Engineer: The target is an FMN-binding protein from a Gammaproteobacteria bacterium, with this sequence: MKRLFSNCVLWLALVSSACADTYQSPEDFLRETFAGTVPKPAVLWLTGAVREQTKAILGHEPSQLRVRYWQQGQRSAWILDEIGKEKPITTGIVIDANRIERIRVLAFRESRGWEVRHSFFTDQFKQRGLTEDQKLDGPIDGISGATLSVRALTNLARLALYFHRQIPATTHVTP

The starting nanobody, numbered sequentially rather than by an antibody scheme, is: QVQLQESGGGLVQPGGSLRLSCAASGTVSSYSEMGWYRQAPGKERELVASILLGIPPKYAESVEGRFTISRDNVKNTLYLQMNSLKPEDTAMYYCRDFLRNSWGQGTQVTVSS

Folding the sequences together gives this model.
Amino acid sequence: MKRLFSNCVLWLALVSSACADTYQSPEDFLRETFAGTVPKPAVLWLTGAVREQTKAILGHEPSQLRVRYWQQGQRSAWILDEIGKEKPITTGIVIDANRIERIRVLAFRESRGWEVRHSFFTDQFKQRGLTEDQKLDGPIDGISGATLSVRALTNLARLALYFHRQIPATTHVTP
Amino acid sequence: QVQLQESGGGLVQPGGSLRLSCAASGTVSSYSEMGWYRQAPGKERELVASILLGIPPKYAESVEGRFTISRDNVKNTLYLQMNSLKPEDTAMYYCRDFLRNSWGQGTQVTVSS
Repeated sequence: MKRLFSNCVLWLALVSSACADTYQSPEDFLRETFAGTVPKPAVLWLTGAVREQTKAILGHEPSQLRVRYWQQGQRSAWILDEIGKEKPITTGIVIDANRIERIRVLAFRESRGWEVRHSFFTDQFKQRGLTEDQKLDGPIDGISGATLSVRALTNLARLALYFHRQIPATTHVTP
Repeated sequence: QVQLQESGGGLVQPGGSLRLSCAASGTVSSYSEMGWYRQAPGKERELVASILLGIPPKYAESVEGRFTISRDNVKNTLYLQMNSLKPEDTAMYYCRDFLRNSWGQGTQVTVSS
């Protein structure tokens, strides 16, 4: 008496999900940030003191001429790239009144370190500010096996906070 | 590193046109600035044009109105359309990816009668 046939499920081996992935386009990130009405981008030039401080924050010479930003009131949005191990991590960062409102990995292009995209890590940045010596004003718990990606995002968070202080305040009535 | 390969240089008469191409291989961010530099004999390398998504291109004053930079992010290719060429445009032209500070090997443009 046969009770059951054992079914073998044939699975194709999944290719590693750590191939280059775009999780959200910069355009969608900006539309989400500004509720559909995205301001025109402006540029921050990486010269003089801004260039030297960028180098200090990143730990390497910046080669970019300028960085785009989108500003509305006390908020600014930044789409920044930093090399993790070998390939760029594209990160969206929103600063509100000199504090991080949101940080989100928009694209990840390596096989390891992708865990930095998850909210358990990125939520640690919410409401962080920058100290006078350009460090985050609170600790960030790292991720085992993702040290370079954690450093990249942490440095981009510091950089966005610094950049936010360097852009013009929104124009209002002067005293 | 990103590998950059320029092409499209050559010998051309004054008033002529050339289109330079820079094929990028490896990982290039569509949101990173890219640009063209040139170096004439005995001179320092100078920025000719740069392109950053969503921002008007930047041009050296000496080429504005004559040169056009463009980028095809699908093909990972940067272009420089050079019109109304002058002898002063004679130089080795280099492609640059700013994020990685990577340079191509260059393509020679020679403008002479």

Analyst: Every structure and effect on binding here is computed, not measured.

Engineer: The first candidate pairs E33D in the binder's CDR1 with P56T in CDR2. How does it fare?

Analyst: Predicted affinity falls sharply, and no reliable pose emerges. In the starting design, E33 lies against target L65 and forms a salt bridge with target R66, while P56 only grazes R66. Aspartate keeps the charge but may be too short to bridge well. Removing proline could also loosen CDR2, so either replacement may be responsible.

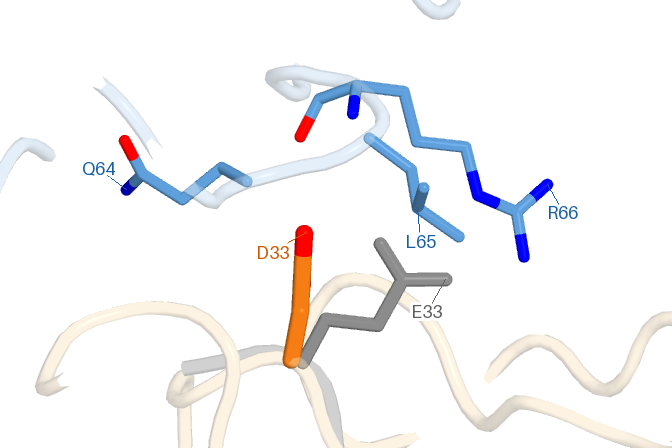
E33D overlaid on the earlier pose near target L65 and R66, with the old side chain gray, the new one orange and target residues blue. Dashes in these pictures mark polar contacts in a single prediction; only those that persist from model to model count as bonds in the text.

Engineer: What about E33S with L53R in CDR2?

Analyst: The calculation strongly disfavors it and finds no convincing pose. Serine cannot supply E33's salt bridge. Binder L53 hydrogen-bonds through its backbone to target R68, so arginine there would bring positive charge toward an already positive patch. Both are plausible liabilities, and the starting design stays ahead.

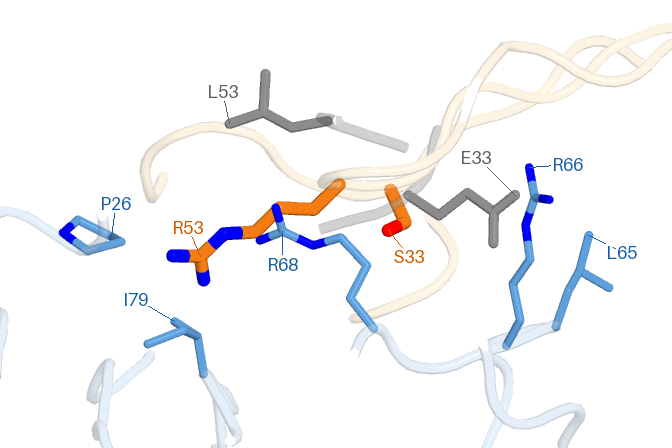
E33S and L53R overlaid on the earlier pose near target L65, R66 and R68.

Engineer: And S50L in CDR2 with R96Y in CDR3?

Analyst: Computed binding goes far down, leaving the pose uncertain. Binder S50 only brushes target L65 and R66, and R96 only brushes target S63. Such faint contacts don't explain the loss, though leucine might crowd its site or tyrosine disturb CDR3.

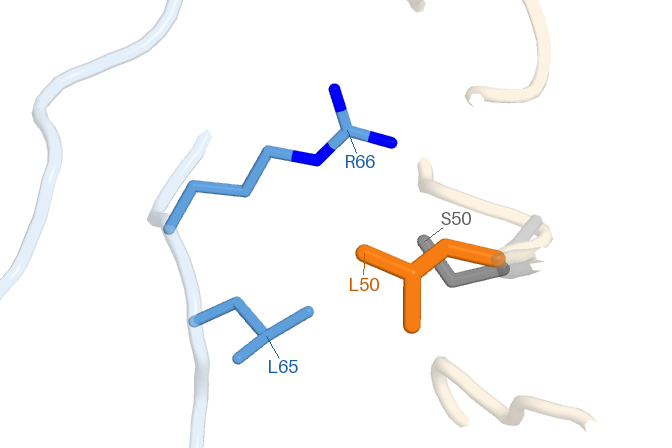
S50L overlaid on the earlier pose beside target L65 and R66.

Engineer: What does R100Y in CDR3 do alone?

Analyst: Predicted affinity rises. The arginine rests on target I83 and hydrogen-bonds to the backbone of target E86. Tyrosine instead meets target P88, and aromatic rings often sit well against proline. The pose also shifts, costing binder T27, S29 and F98 their respective contacts with target K87, D81 and S63, so the ring contact may not be the whole explanation. This becomes the best design so far.

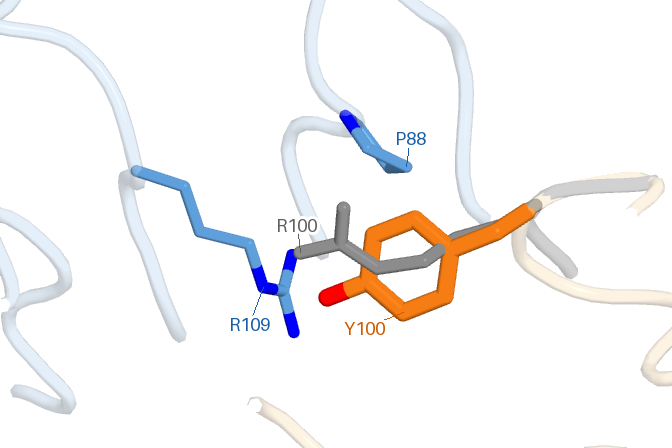
R100Y near target P88 and R109, with the old binder overlaid on the new pose.

Engineer: On that background, how do Y31L in CDR1 and K58I in CDR2 perform?

Analyst: They outperform it in silico. Leucine keeps Y31's contact with target P26, on a helix, but gives up the packing and hydrogen bond with target E27. K58 lies on target W45, whereas isoleucine touches both W45 and R66, plausibly offering a nonpolar surface without lysine's charge near that arginine. Binder Q1 also gains a backbone hydrogen bond with target E86, and T27 settles against target K87 and P88. Neither replacement can take sole credit, and both carry forward.

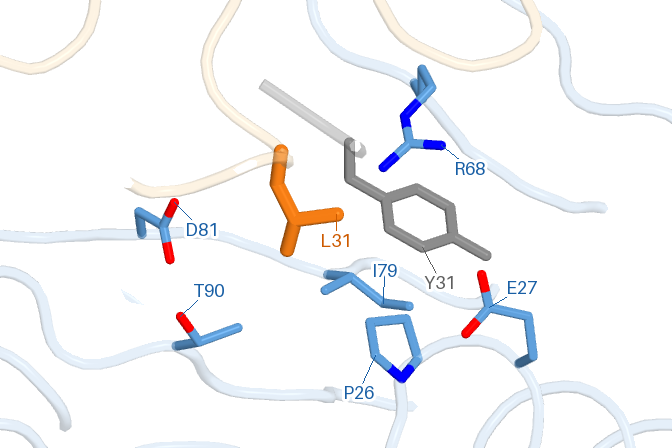
Y31L with target P26, E27 and nearby residues.

Engineer: Next is S29F in CDR1 with I55G in CDR2.

Analyst: Predicted affinity is much lower, with no dependable pose. In the best design so far, S29 hydrogen-bonds to target D81, and I55 nestles against target P41, V43 and R68. Phenylalanine lacks the hydroxyl and glycine lacks a side chain altogether, so two separate footholds are probably lost.

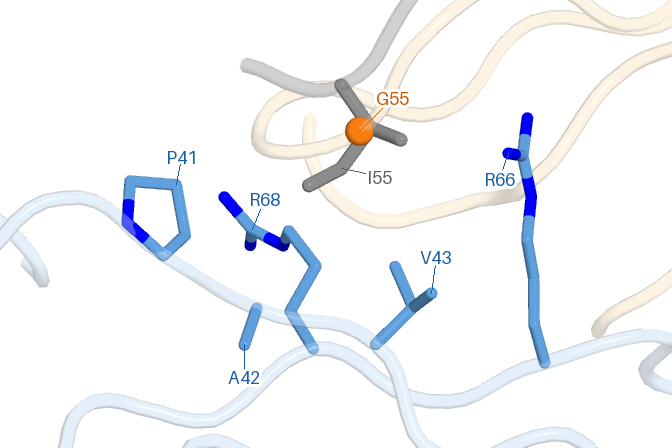
I55G overlaid on the earlier pose near target P41, V43 and R68.

Engineer: How does I58P compare?

Analyst: It underperforms in silico. Proline keeps isoleucine's contact with target R66 but loses W45, suggesting that its compact ring cannot span both. The contacts of binder Q1 with target E86, and of T27 with target K87 and P88, disappear too. I58 stays.

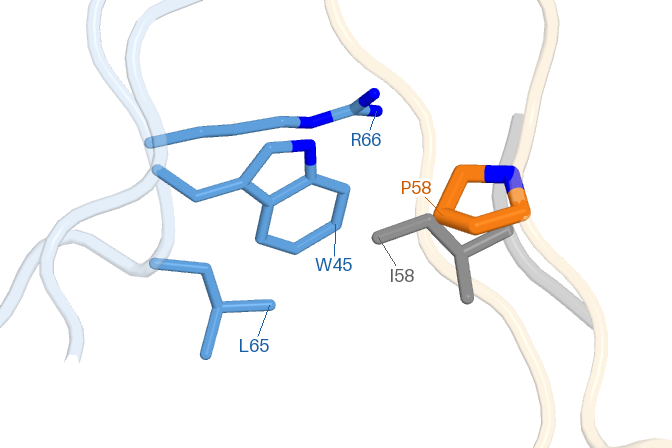
I58P beside target W45, L65 and R66.

Engineer: What happens with S50A and I55L?

Analyst: Computed binding drops steeply, and the complex cannot be placed with confidence. Alanine removes a hydroxyl that is scarcely in contact with target L65 and R66. Leucine keeps I55's size but moves its branch point, which might spoil the fit against target P41, V43 and R68. That suggests shape matters there, although S50A could contribute.

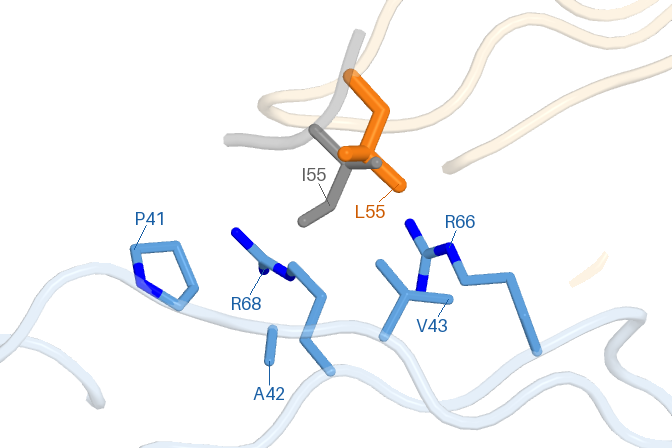
I55L near target P41, V43 and R68.

Engineer: And I58E by itself?

Analyst: Predicted affinity falls. Glutamate still touches target W45 and forms a salt bridge with R66, but binder Q1 loses its bond to target E86, and T27 loses contact with target R109. The bridge may not repay the cost of stripping water from a carboxylate beside tryptophan. An added charge pair is no guarantee, and isoleucine remains.

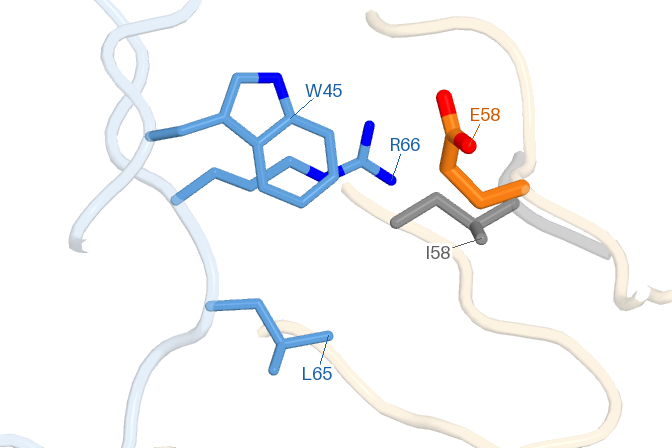
I58E beside target W45, L65 and R66.

Engineer: How about S29R with P56Q?

Analyst: This candidate is heavily disfavored by the calculation and has no trustworthy pose. Arginine could in principle pair with target D81, but it may be too long for the spot where serine makes its hydrogen bond. P56 has little contact with target R66, yet glutamine could relax the loop's shape. The two effects can't be separated.

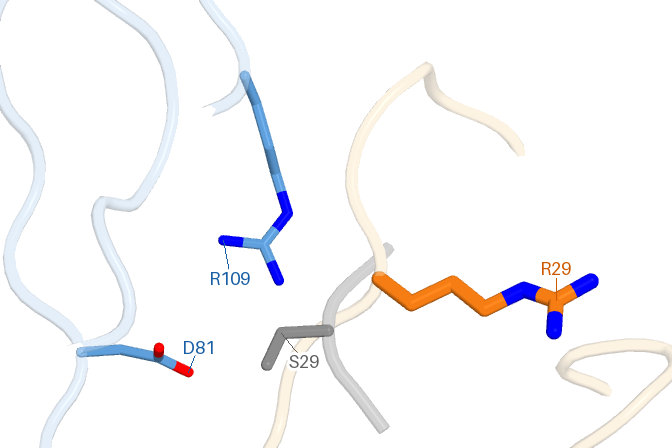
S29R overlaid on the earlier pose near target D81 and R109.

Engineer: What comes of S50N and L53I, both in CDR2?

Analyst: Predicted affinity is higher. Where serine hardly reaches target L65 and R66, asparagine lies against L65 and hydrogen-bonds to R66. I53 preserves leucine's backbone bond to target R68. Binder E33 gains a hydrogen bond to L65's backbone and keeps its salt bridge, though it no longer packs against R66. The Q1 bond to target E86 and the L31 contact with target P26 are lost.

Asparagine's amide seems to offer reach and polarity together, which leucine and alanine cannot, but neither replacement is assessed alone. Both join the best design so far.

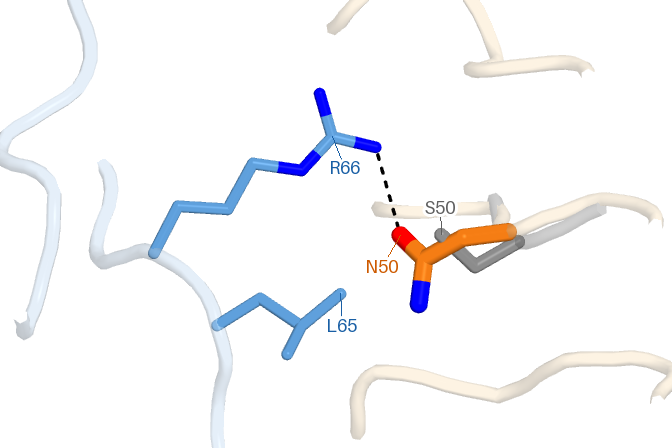
S50N beside target L65 and R66.

Engineer: From there, what do L52I and I58L in CDR2 give?

Analyst: Computed binding goes down. I52 touches target R66 and R68 just as leucine does. L58 keeps W45 but loses isoleucine's contact with R66, and binder P56 loses a backbone hydrogen bond to that arginine. A weaker hold on R66 is a plausible cause, though either replacement could bring it about. Neither is kept.

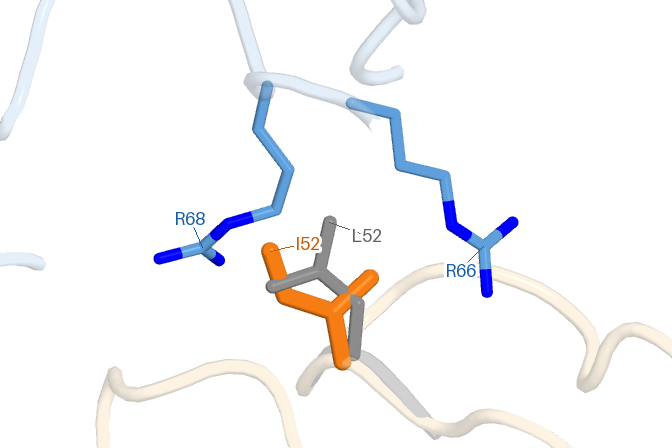
L52I beside target R66 and R68.

Engineer: And I51P with L52M, in the same loop?

Analyst: The pair underperforms by a wide margin in silico, without a credible pose. I51 makes only glancing contact with target R66, but proline removes a backbone NH and could distort the approach to CDR2. Flexible methionine may also fit target R66 and R68 less snugly than leucine.

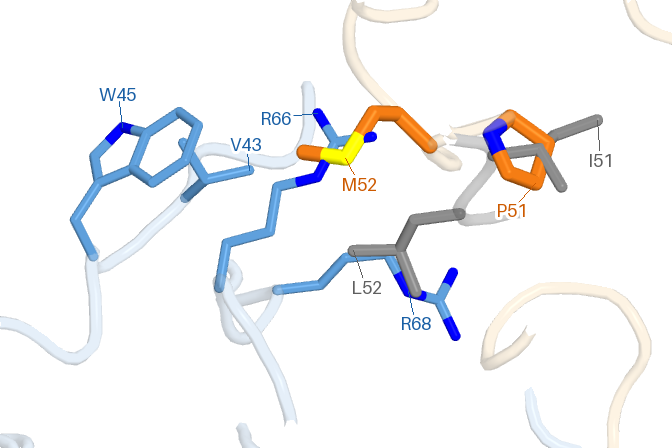
I51P and L52M overlaid on the earlier pose near target V43, W45, R66 and R68.

Engineer: What if E33D is paired with N101L in CDR3?

Analyst: Predicted affinity is far lower, and no pose is well supported. Shortening E33 threatens both its salt bridge to target R66 and its bond to the backbone of target L65. Leucine also puts a nonpolar group where N101 meets target S63. E33D fares poorly with two different partners, which points toward side-chain length without proving it.

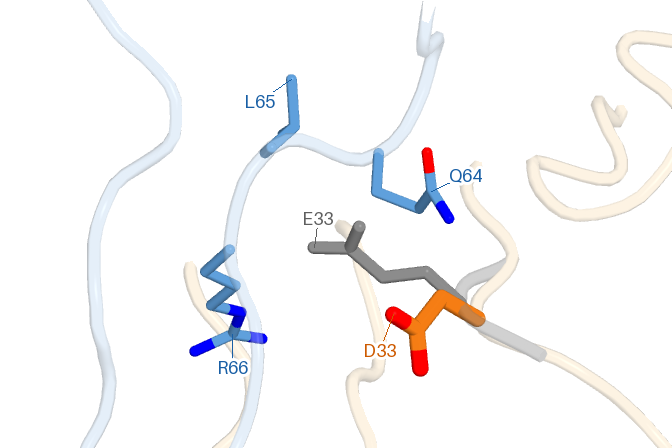
E33D overlaid on the earlier pose near target Q64, L65 and R66.

Engineer: How does E33H with F98G in CDR3 turn out?

Analyst: Computed binding goes down sharply, again with no reliable pose. Histidine lacks the negative charge that pairs with target R66. F98 lies along target S63, Q64 and L65, with a backbone hydrogen bond to S63. Glycine could keep that bond in principle, but it removes the ring and probably loosens CDR3.

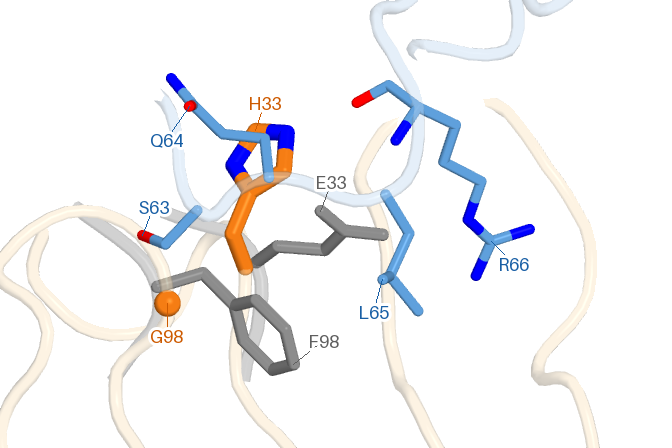
E33H and F98G overlaid on the earlier pose near target S63, Q64, L65 and R66.

Engineer: Which design is best overall?

Analyst: The one carrying Y31L, S50N, L53I, K58I and R100Y. Its predicted affinity is far higher than the starting design's, and its interface is modelled with confidence. Its sequence is: QVQLQESGGGLVQPGGSLRLSCAASGTVSSLSEMGWYRQAPGKERELVANILIGIPPIYAESVEGRFTISRDNVKNTLYLQMNSLKPEDTAMYYCRDFLYNSWGQGTQVTVSS

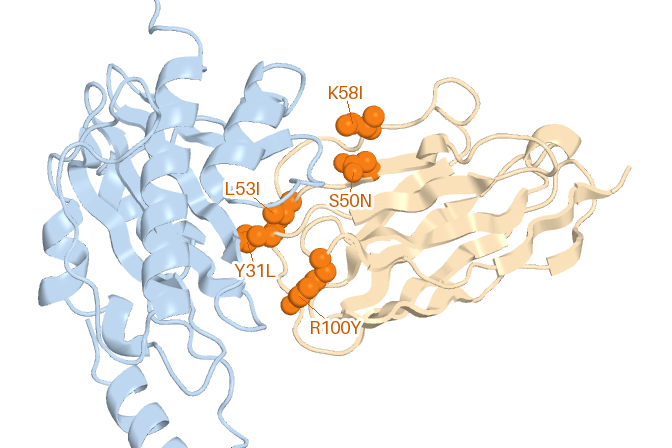
The final complex, with the target pale blue, the binder pale orange and side chains that differ from the start as orange spheres.

Engineer: So what does this target want from a binder?

Analyst: The predictions favor a binder organized around target R66 and R68, both on strands. Binder E33 supplies a long acidic side chain and N50 a neutral hydrogen-bonding one, each engaging L65 and R66. L52 lies against both arginines, while the backbones of I53 and P56 bond to R68 and R66 respectively. Branched nonpolar side chains suit the neighboring surface, with I55 on target P41 and V43, and I58 spanning W45 and R66.

Elsewhere, the favored design has a small hydroxyl at binder 29 for target D81, and T27 against target K87, P88 and R109. In CDR3, aromatic F98 covers the target's S63 to L65 loop, with N101 alongside. L99 meets target D81 and P88, and Y100, favored over arginine, ends up on target I83.

The calculations argue most directly against proline or glutamate at binder 58. On evidence from paired replacements, they also discourage shortening or neutralizing E33, enlarging S29, swapping I55, removing F98's ring, and adding or removing prolines in CDR2.